# Design review: a minibinder against Rotaria maturase K

Target, maturase K from Rotaria: MPVQLKYLLVEKFQWLLHIIEYAFNQLKTYALSSVQYVEFTIPSCHRNSNESANIGKHLVPFLKLYMPHLQTLRLWRSDDFPWTNVRPDLPEGYYRKVLLHRWMKYLHTSESIAQQVTVFEQDLCQLVEQLKYFVFLDIYGVISYEKAQAYHSMIRTRFPNYRSHVDVSRFCLWL

Starting binder: GDDGTLTINIDASRPVDVDAVSRRVQRAFDNGVTIVIIRVSGDPENILLILDKVSPYDIIMRIMDGRRQ

Modelled complex:
Amino acid sequence: MPVQLKYLLVEKFQWLLHIIEYAFNQLKTYALSSVQYVEFTIPSCHRNSNESANIGKHLVPFLKLYMPHLQTLRLWRSDDFPWTNVRPDLPEGYYRKVLLHRWMKYLHTSESIAQQVTVFEQDLCQLVEQLKYFVFLDIYGVISYEKAQAYHSMIRTRFPNYRSHVDVSRFCLWL
Amino acid sequence: GDDGTLTINIDASRPVDVDAVSRRVQRAFDNGVTIVIIRVSGDPENILLILDKVSPYDIIMRIMDGRRQ
Repeated sequence: MPVQLKYLLVEKFQWLLHIIEYAFNQLKTYALSSVQYVEFTIPSCHRNSNESANIGKHLVPFLKLYMPHLQTLRLWRSDDFPWTNVRPDLPEGYYRKVLLHRWMKYLHTSESIAQQVTVFEQDLCQLVEQLKYFVFLDIYGVISYEKAQAYHSMIRTRFPNYRSHVDVSRFCLWL
Repeated sequence: GDDGTLTINIDASRPVDVDAVSRRVQRAFDNGVTIVIIRVSGDPENILLILDKVSPYDIIMRIMDGRRQ
């Protein structure tokens, strides 16, 4: 039975989580094997619950397993571009005891920006290395000009042979 | 919508007749429709059954927030 579905758009992150759970449990989900374009809204890895903040690290393993022919990925983000959380994985409720505003303020420091650049580099390397047919990454978010410059500098150093675009609202990488 | 485009909206909060969905998609392509968009919301199990049934077609599938009534 040939699978021809090429375009999948998932409006909310909680549906990505549900699809991942059901795909692992169904064993017969060949339906995604022809997908070439997928679009997700993924919640902030900075602001949300531990569960939501930690979901993005599973993105590439899921794509490799179920969408091995994926060529284009579009991510809609409320803030930053990295999908892997830089926030320490502490017990549930810790960020209610530690003021969220203090955590968010720390994210603007030079030390934290350097860490965020490192995590984004790791996210991109994982994607490029694991998806053999991948061509185009497109991420919408909201970041400061300072962070955009830091990401841009990292991209030129680590991925010098790929075309890229980095600004305060968008990141693109062509392989 | 536009000529040659069919949009099918499915409420999958309850079990869905996936064979009927598949027949509707097949008839649309047989009648010259060039783009079929399936917009679906509801329970993940029902959505997965639809996904599996329509995967043989070159369509656009859009999964909407299932929490909306």

All structures here are computed, and every effect on binding is judged from those models rather than measured.

## V25→I, D52→N and P56→Y

With V25→I, D52→N and P56→Y adopted, the binder is predicted to bind more tightly. In its second helix, D52 only grazes the target, whereas N52 hydrogen-bonds to the backbone of target Q26 and K28 and packs against L27. An amide can donate hydrogen bonds that a carboxylate cannot. The larger Y56 extends proline's contact with target M1 to P2 and V3, and adds a hydrogen bond to Y30. Position 25, in the first helix, stays clear of the target. N52 and Y56 are the likely contributors, though neither is isolated. This variant becomes the incumbent, the best design so far.

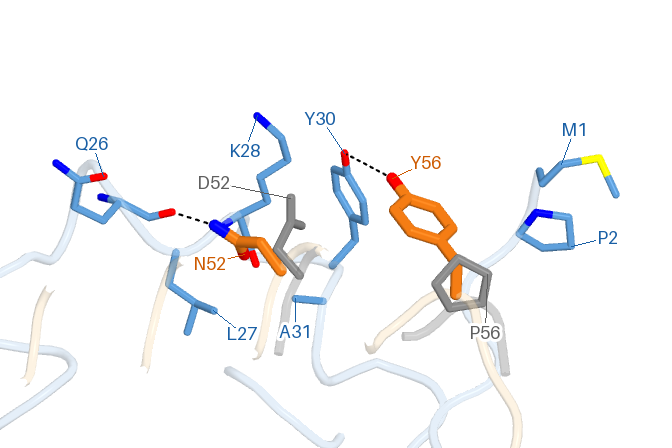
P56→Y and D52→N, with old side chains in gray, new ones in orange, and target residues including M1, P2, Q26, K28 and Y30 in blue. Each close-up shows one of several predicted models, with close polar atoms joined by dashes; the text goes by what most predictions agree on, which may be fewer bonds.

## E45→F, D58→A and D65→Q

Once E45→F, D58→A and D65→Q are made, the binder is expected to grip far more loosely than the incumbent. No reliable complex emerges. Binder loop residues D58 and D65 form salt bridges with target K6 and K12, which neutral replacements cannot keep, while E45 only brushes the target. The lost charge pairs are a plausible cause, and the incumbent stays.

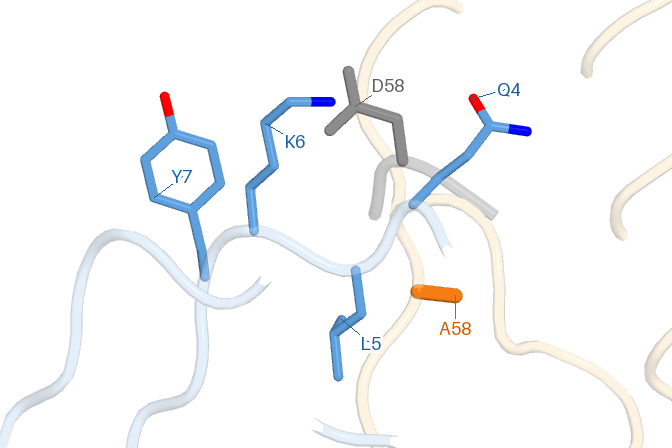
D58→A, overlaid on the incumbent's pose beside target Q4, L5, K6 and Y7.

## Y57→R

Taken alone, Y57→R is predicted to bind far less tightly than the incumbent. The model finds no convincing placement. Binder Y57 lies in the loop after the second helix and bonds to target L5 through its backbone, which arginine could also do, so the contacts do not explain the loss. A hydrophobic side chain may help hold this loop in shape. Tyrosine is kept.

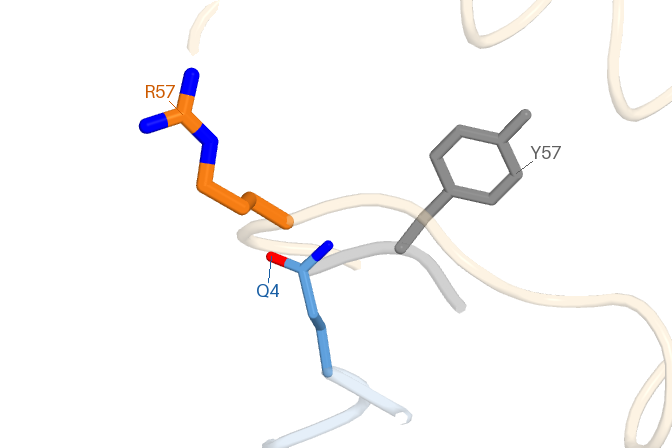
Y57→R, superposed on the incumbent's pose near target Q4.

## L49→A, S55→D and R62→N

Applied together, L49→A, S55→D and R62→N yield a much looser binder in the prediction. Its position on the target is unresolved. Binder S55 fits against target V3 and A31 while its backbone bonds to Q4 and L5, a snug, largely nonpolar setting that probably suits aspartate poorly. However, the variant also shortens R62, which packs on target L9, and the peripheral L49, so the blame cannot be assigned. All three edits are dropped.

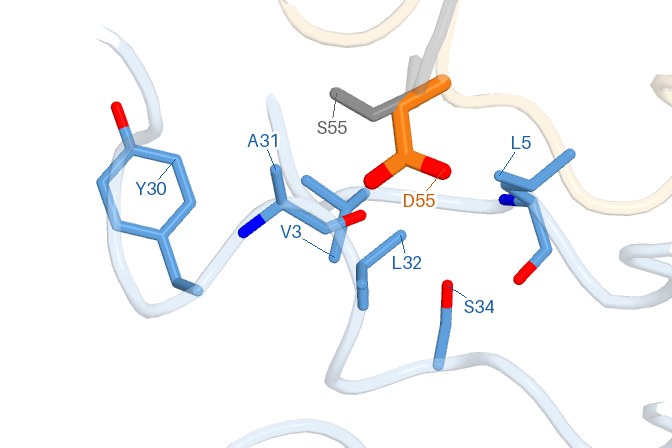
S55→D, set on the incumbent's pose among target V3, L5, A31 and L32.

## Y57→F and M61→L

The flag on Y57→F with M61→L is a predicted affinity gain. F57 keeps the backbone bond to target L5. In the binder's third strand, L61 preserves methionine's backbone pairing with target Y7 and L9 and its packing on L8, and also reaches L5. Branched leucine may fill the space between those two leucines better. Farther along, binder M64 gains a backbone hydrogen bond to target W15, although D65 moves near the like-charged E11. The pair shares the credit and enters the incumbent.

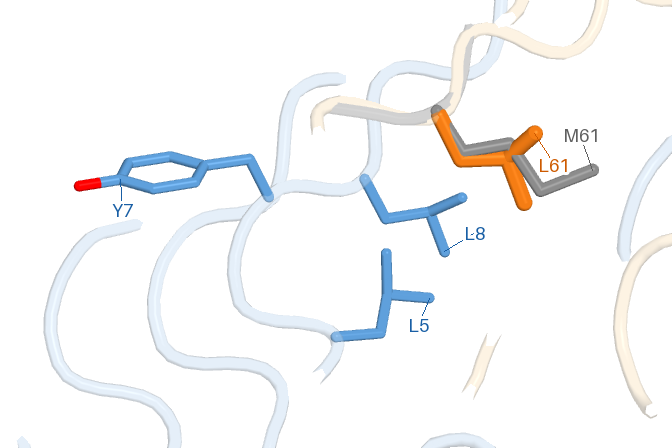
M61→L beside target L5, Y7 and L8.

## V54→I

With V54→I adopted, the binder is predicted to bind much more loosely. V54, in the second helix, makes only glancing contact with target L5, and I54 has no steady contact at all. The bond between binder M64 and target W15 also disappears. These small changes hardly explain so large a loss, though the extra methylene might disturb the binder's own packing. Valine stays.

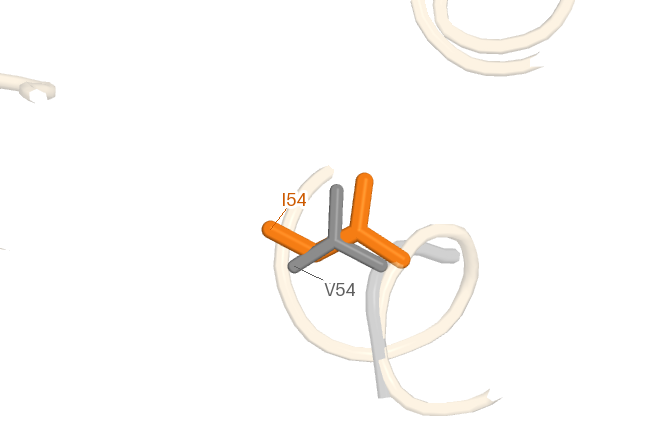
V54→I, with no target residue near enough to be drawn.

## R62→H and M64→K

Once R62→H and M64→K are made, the binder is expected to grip about as tightly as the incumbent. H62 packs on target L9 as arginine does. K64, just past the third strand, still lies against target E11, but forms no salt bridge and loses the bond to W15. Both positions seem to tolerate some change, and the incumbent is retained.

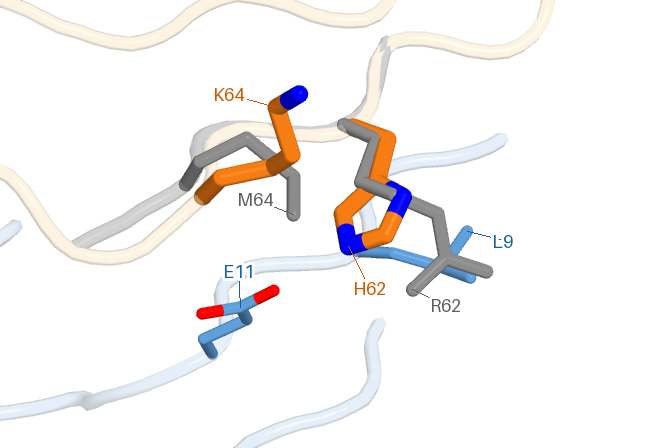
M64→K and R62→H next to target L9 and E11.

## P44→K, Y56→L and F57→T

As a set, P44→K, Y56→L and F57→T are predicted to bind far less tightly than the incumbent. No dependable pose is found. The edits put a charge where binder P44 packs on target W15 and I19, remove the ring that covers target M1 to V3, and make position 57 small and polar. Any of these could be costly, and none is carried forward.

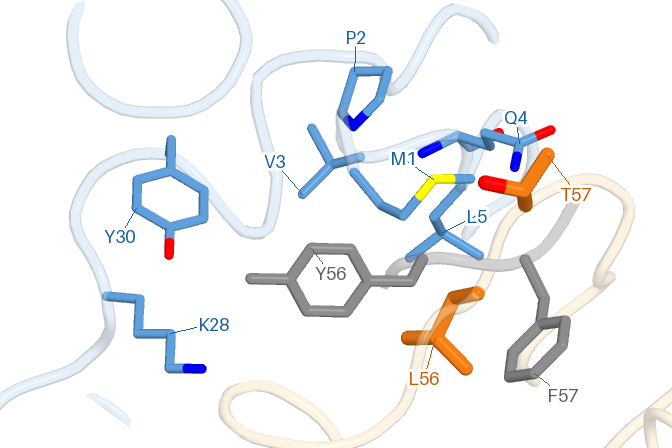
Y56→L and F57→T, overlaid on the incumbent's pose near target M1 to L5 and Y30.

## V21→I, Y56→A and G66→P

Applied to this binder, V21→I, Y56→A and G66→P yield a far weaker predicted complex. A56 keeps the backbone bond to target Q4 but gives up the packing on M1, P2 and V3 and the hydrogen bond to Y30. Binder P66 gains contact with target W15, while P44 and M64 lose theirs. Position 21 remains away from the target. Losing the tyrosine is the most visible cost, though not an isolated one, and the incumbent stands.

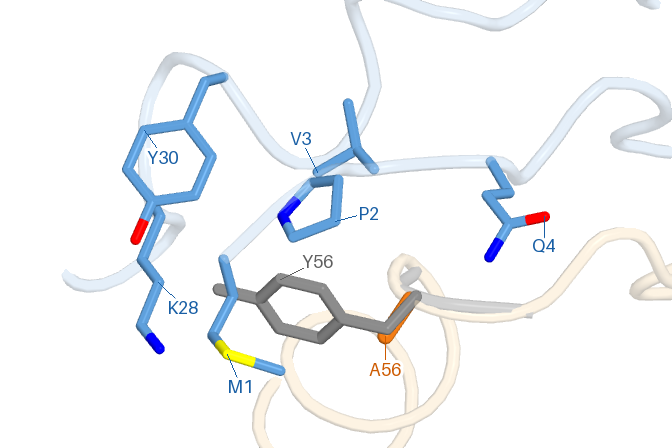
Y56→A beside target M1, P2, V3, Q4 and Y30.

## L48→F, F57→L and I63→V

The flag on L48→F, F57→L and I63→V is no real change in predicted affinity. From the second helix, F48 spreads beyond target I19 and L27 to W15, L16, H18 and Q26, but binder P44 and I47 lose touch with I19. V63 keeps its strand pairing and trades target L8 for W15, while L57 loses the steady bond to L5. Binder R68 gains a salt bridge with target E11. Gains and losses appear to cancel, so the incumbent is unchanged.

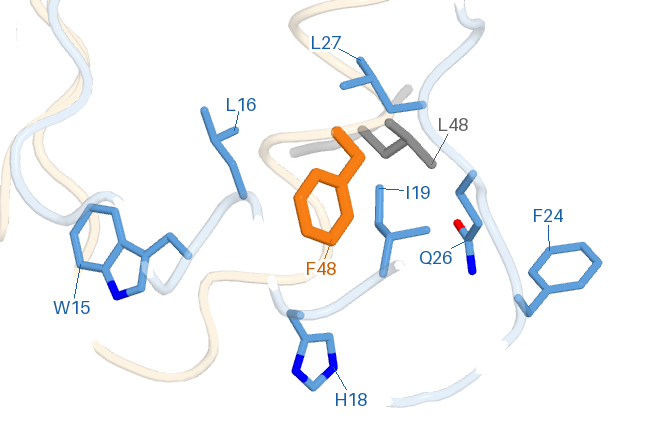
L48→F among target W15, L16, H18, I19, Q26 and L27.

## Y56→P and F57→H

With Y56→P and F57→H adopted, the binder is predicted to bind far more loosely. The restored proline only skims target P2 to Q4. H57 makes backbone bonds to target V3 and L5, but binder S55 loses its hold on V3 and Q4, and L61 loses L5. The target's N-terminus seems less well anchored, consistent with a role for the tyrosine, although histidine may share the blame. Neither edit is kept.

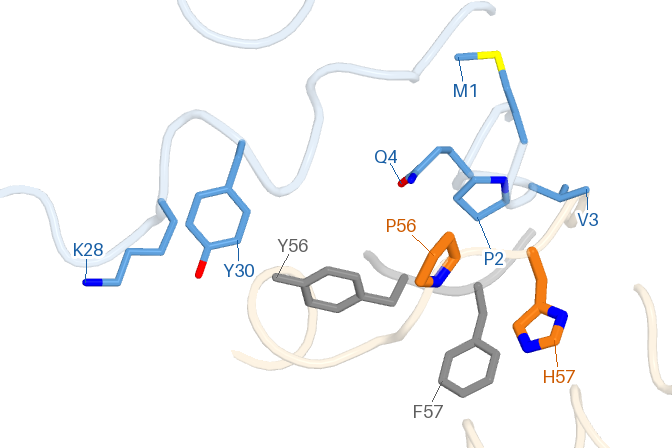
Y56→P and F57→H near target M1 to Q4 and Y30.

## L51→Y and I59→Y

Once L51→Y and I59→Y are made, the expected grip is far looser than the incumbent's. The prediction settles on no clear arrangement. Binder L51 packs from the second helix onto target L32, and I59 from the following loop onto L5. Bulky rings with polar tips probably fit poorly in at least one of these aliphatic contacts. Both original residues stay.

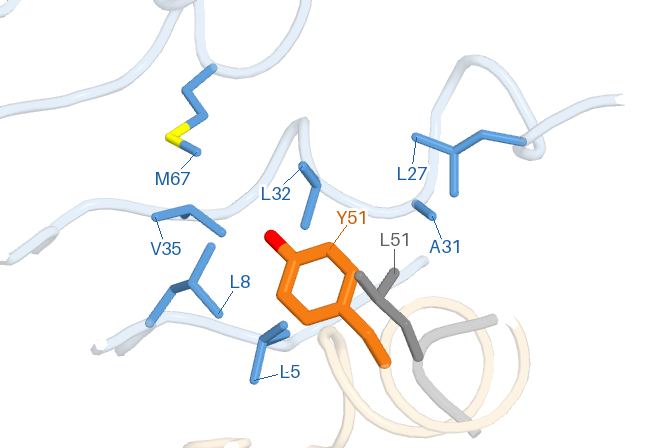
L51→Y, superposed on the incumbent's pose among target L5, L8, L27, A31 and L32.

## L48→F and I63→A

Taken together, L48→F and I63→A are predicted to bind much less tightly than the incumbent. A63 retains its backbone bonds to target L9 and E11 and touches W15, but no longer packs on L8 or V10. F48 now lies against target I19, I20 and F24. Since F48 is tolerated alongside V63 and L57, alanine's lost bulk is the likelier cause, though the comparison is not exact. The incumbent holds.

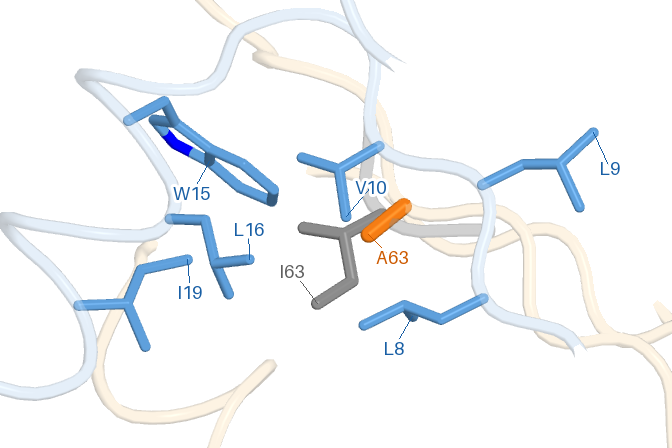
I63→A beside target L8, V10 and W15.

## I63→K and Q69→E

Applied as a pair, I63→K and Q69→E yield a far looser binder by prediction. No trustworthy complex is obtained. Q69, the binder's last residue, has no steady target contact, so suspicion falls on the lysine, which would bring a charge against nonpolar target L8 and V10. This reading fits the alanine and valine results, and the variant is set aside.

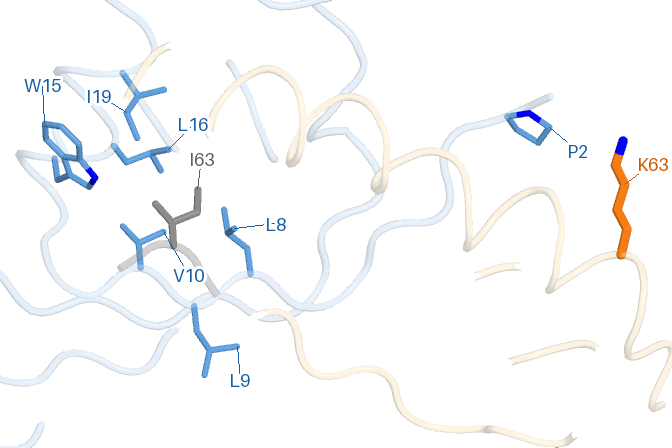
I63→K, set on the incumbent's pose near target L8, V10 and W15.

## D58→P

The flag on D58→P is a predicted affinity loss. Binder P58 packs on target Q4 but cannot replace the salt bridge to K6. This single edit supports keeping an acid here, as the earlier variant containing D58→A also suggests, although proline's rigid backbone may contribute. Aspartate remains.

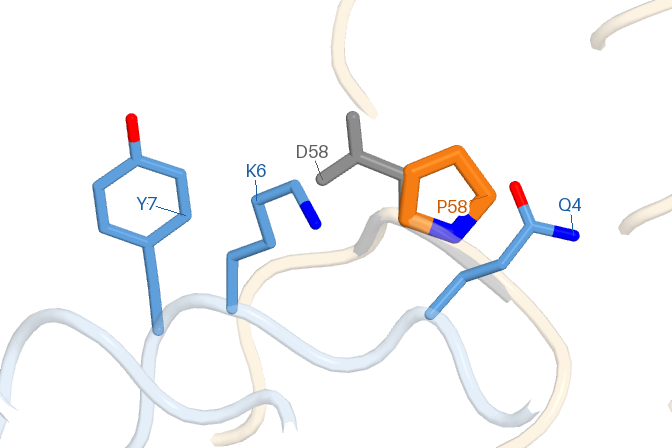
D58→P next to target Q4, K6 and Y7.

## L48→I

With L48→I adopted, the binder is predicted to bind more tightly. I48 keeps leucine's contacts with target I19 and L27 and adds A23 and Q26. The two residues are the same size, so the gain probably comes from shape: branching nearer the backbone seems to suit this helical stretch of the target. Phenylalanine, tried only with other edits, can touch more residues without a net gain. I48 joins the incumbent.

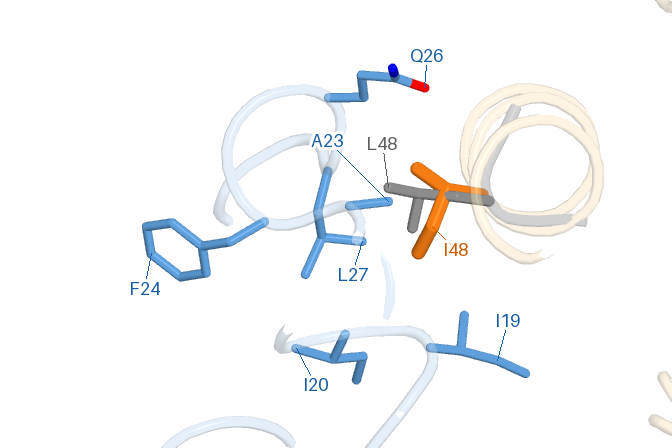
L48→I among target I19, A23, Q26 and L27.

## F57→H and L61→W

Once F57→H and L61→W are made, the binder is expected to grip far more loosely than the incumbent. The model cannot place it with confidence. Tryptophan may be too large for the space between target L5 and L8, which accepts methionine or leucine. Histidine again puts a polar residue at binder position 57, so either edit could be responsible. Both are discarded.

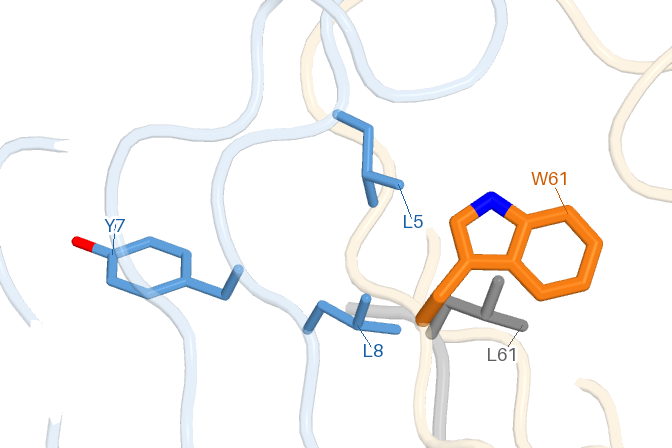
L61→W, overlaid on the incumbent's pose beside target L5, Y7 and L8.

## E45→P, D65→G and Q69→M

In combination, E45→P, D65→G and Q69→M are predicted to bind far less tightly than the incumbent. No stable placement emerges. Glycine removes the binder's salt bridge to target K12, and proline may distort the second helix near target Y22 and A23. Position 69 has no steady contact to lose. Both variants that replace D65 also replace E45, so their roles remain entangled. The incumbent is kept.

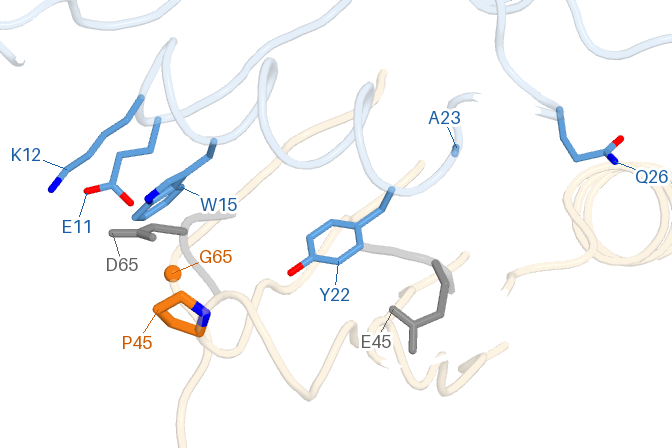
D65→G and E45→P, superposed on the incumbent's pose near target E11, K12, Y22 and A23.

## The resulting design

The best design carries V25→I, L48→I, D52→N, P56→Y, Y57→F and M61→L. It has a confidently modelled interface and is predicted to bind far better than the starting binder.

Final binder: GDDGTLTINIDASRPVDVDAVSRRIQRAFDNGVTIVIIRVSGDPENIILILNKVSYFDIILRIMDGRRQ

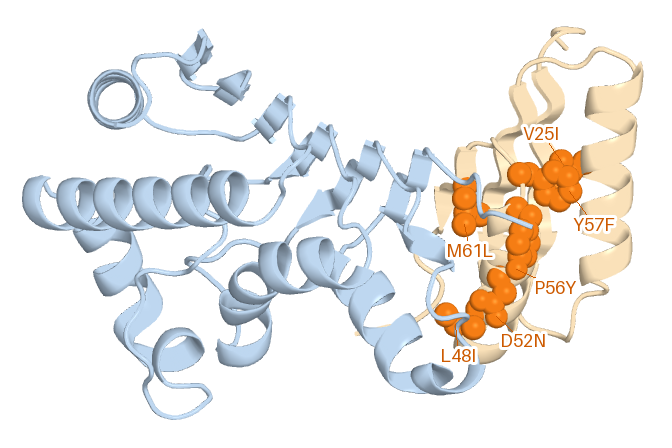
The whole final complex, with the target in pale blue, the binder in pale orange and the side chains that differ from the start as orange spheres.

## What this target wants

The predictions favor a binder that pairs backbone to backbone with the target's N-terminal stretch, from Q4 to E11, through binder positions 55, 57, 61 and 63. Along this edge they favor medium aliphatic side chains at 59, 61 and 63, against target L5, L8 and V10, flanked by aspartates at 58 and 65 facing K6 and K12.

On the binder's second helix, the favored residues are proline at 44 against target W15 and I19, isoleucine at 48 against I19, A23 and L27, and leucine at 51 against L32. Asparagine at 52 bonds to the target's backbone, a small serine fits at 55, and tyrosine at 56 covers target M1 to V3. Binder position 57 appears to need a hydrophobic residue and 54 does better with valine than isoleucine, while 62 and 64 allow some latitude.

The predictions argue against charged or polar residues at binder position 57, shrinking 56, alanine or lysine at 63, large rings at 51, 59 or 61, and giving up either salt bridge. Most of these cautions rest on combined edits. The single-edit evidence favors I48 and counts against I54, R57 and P58.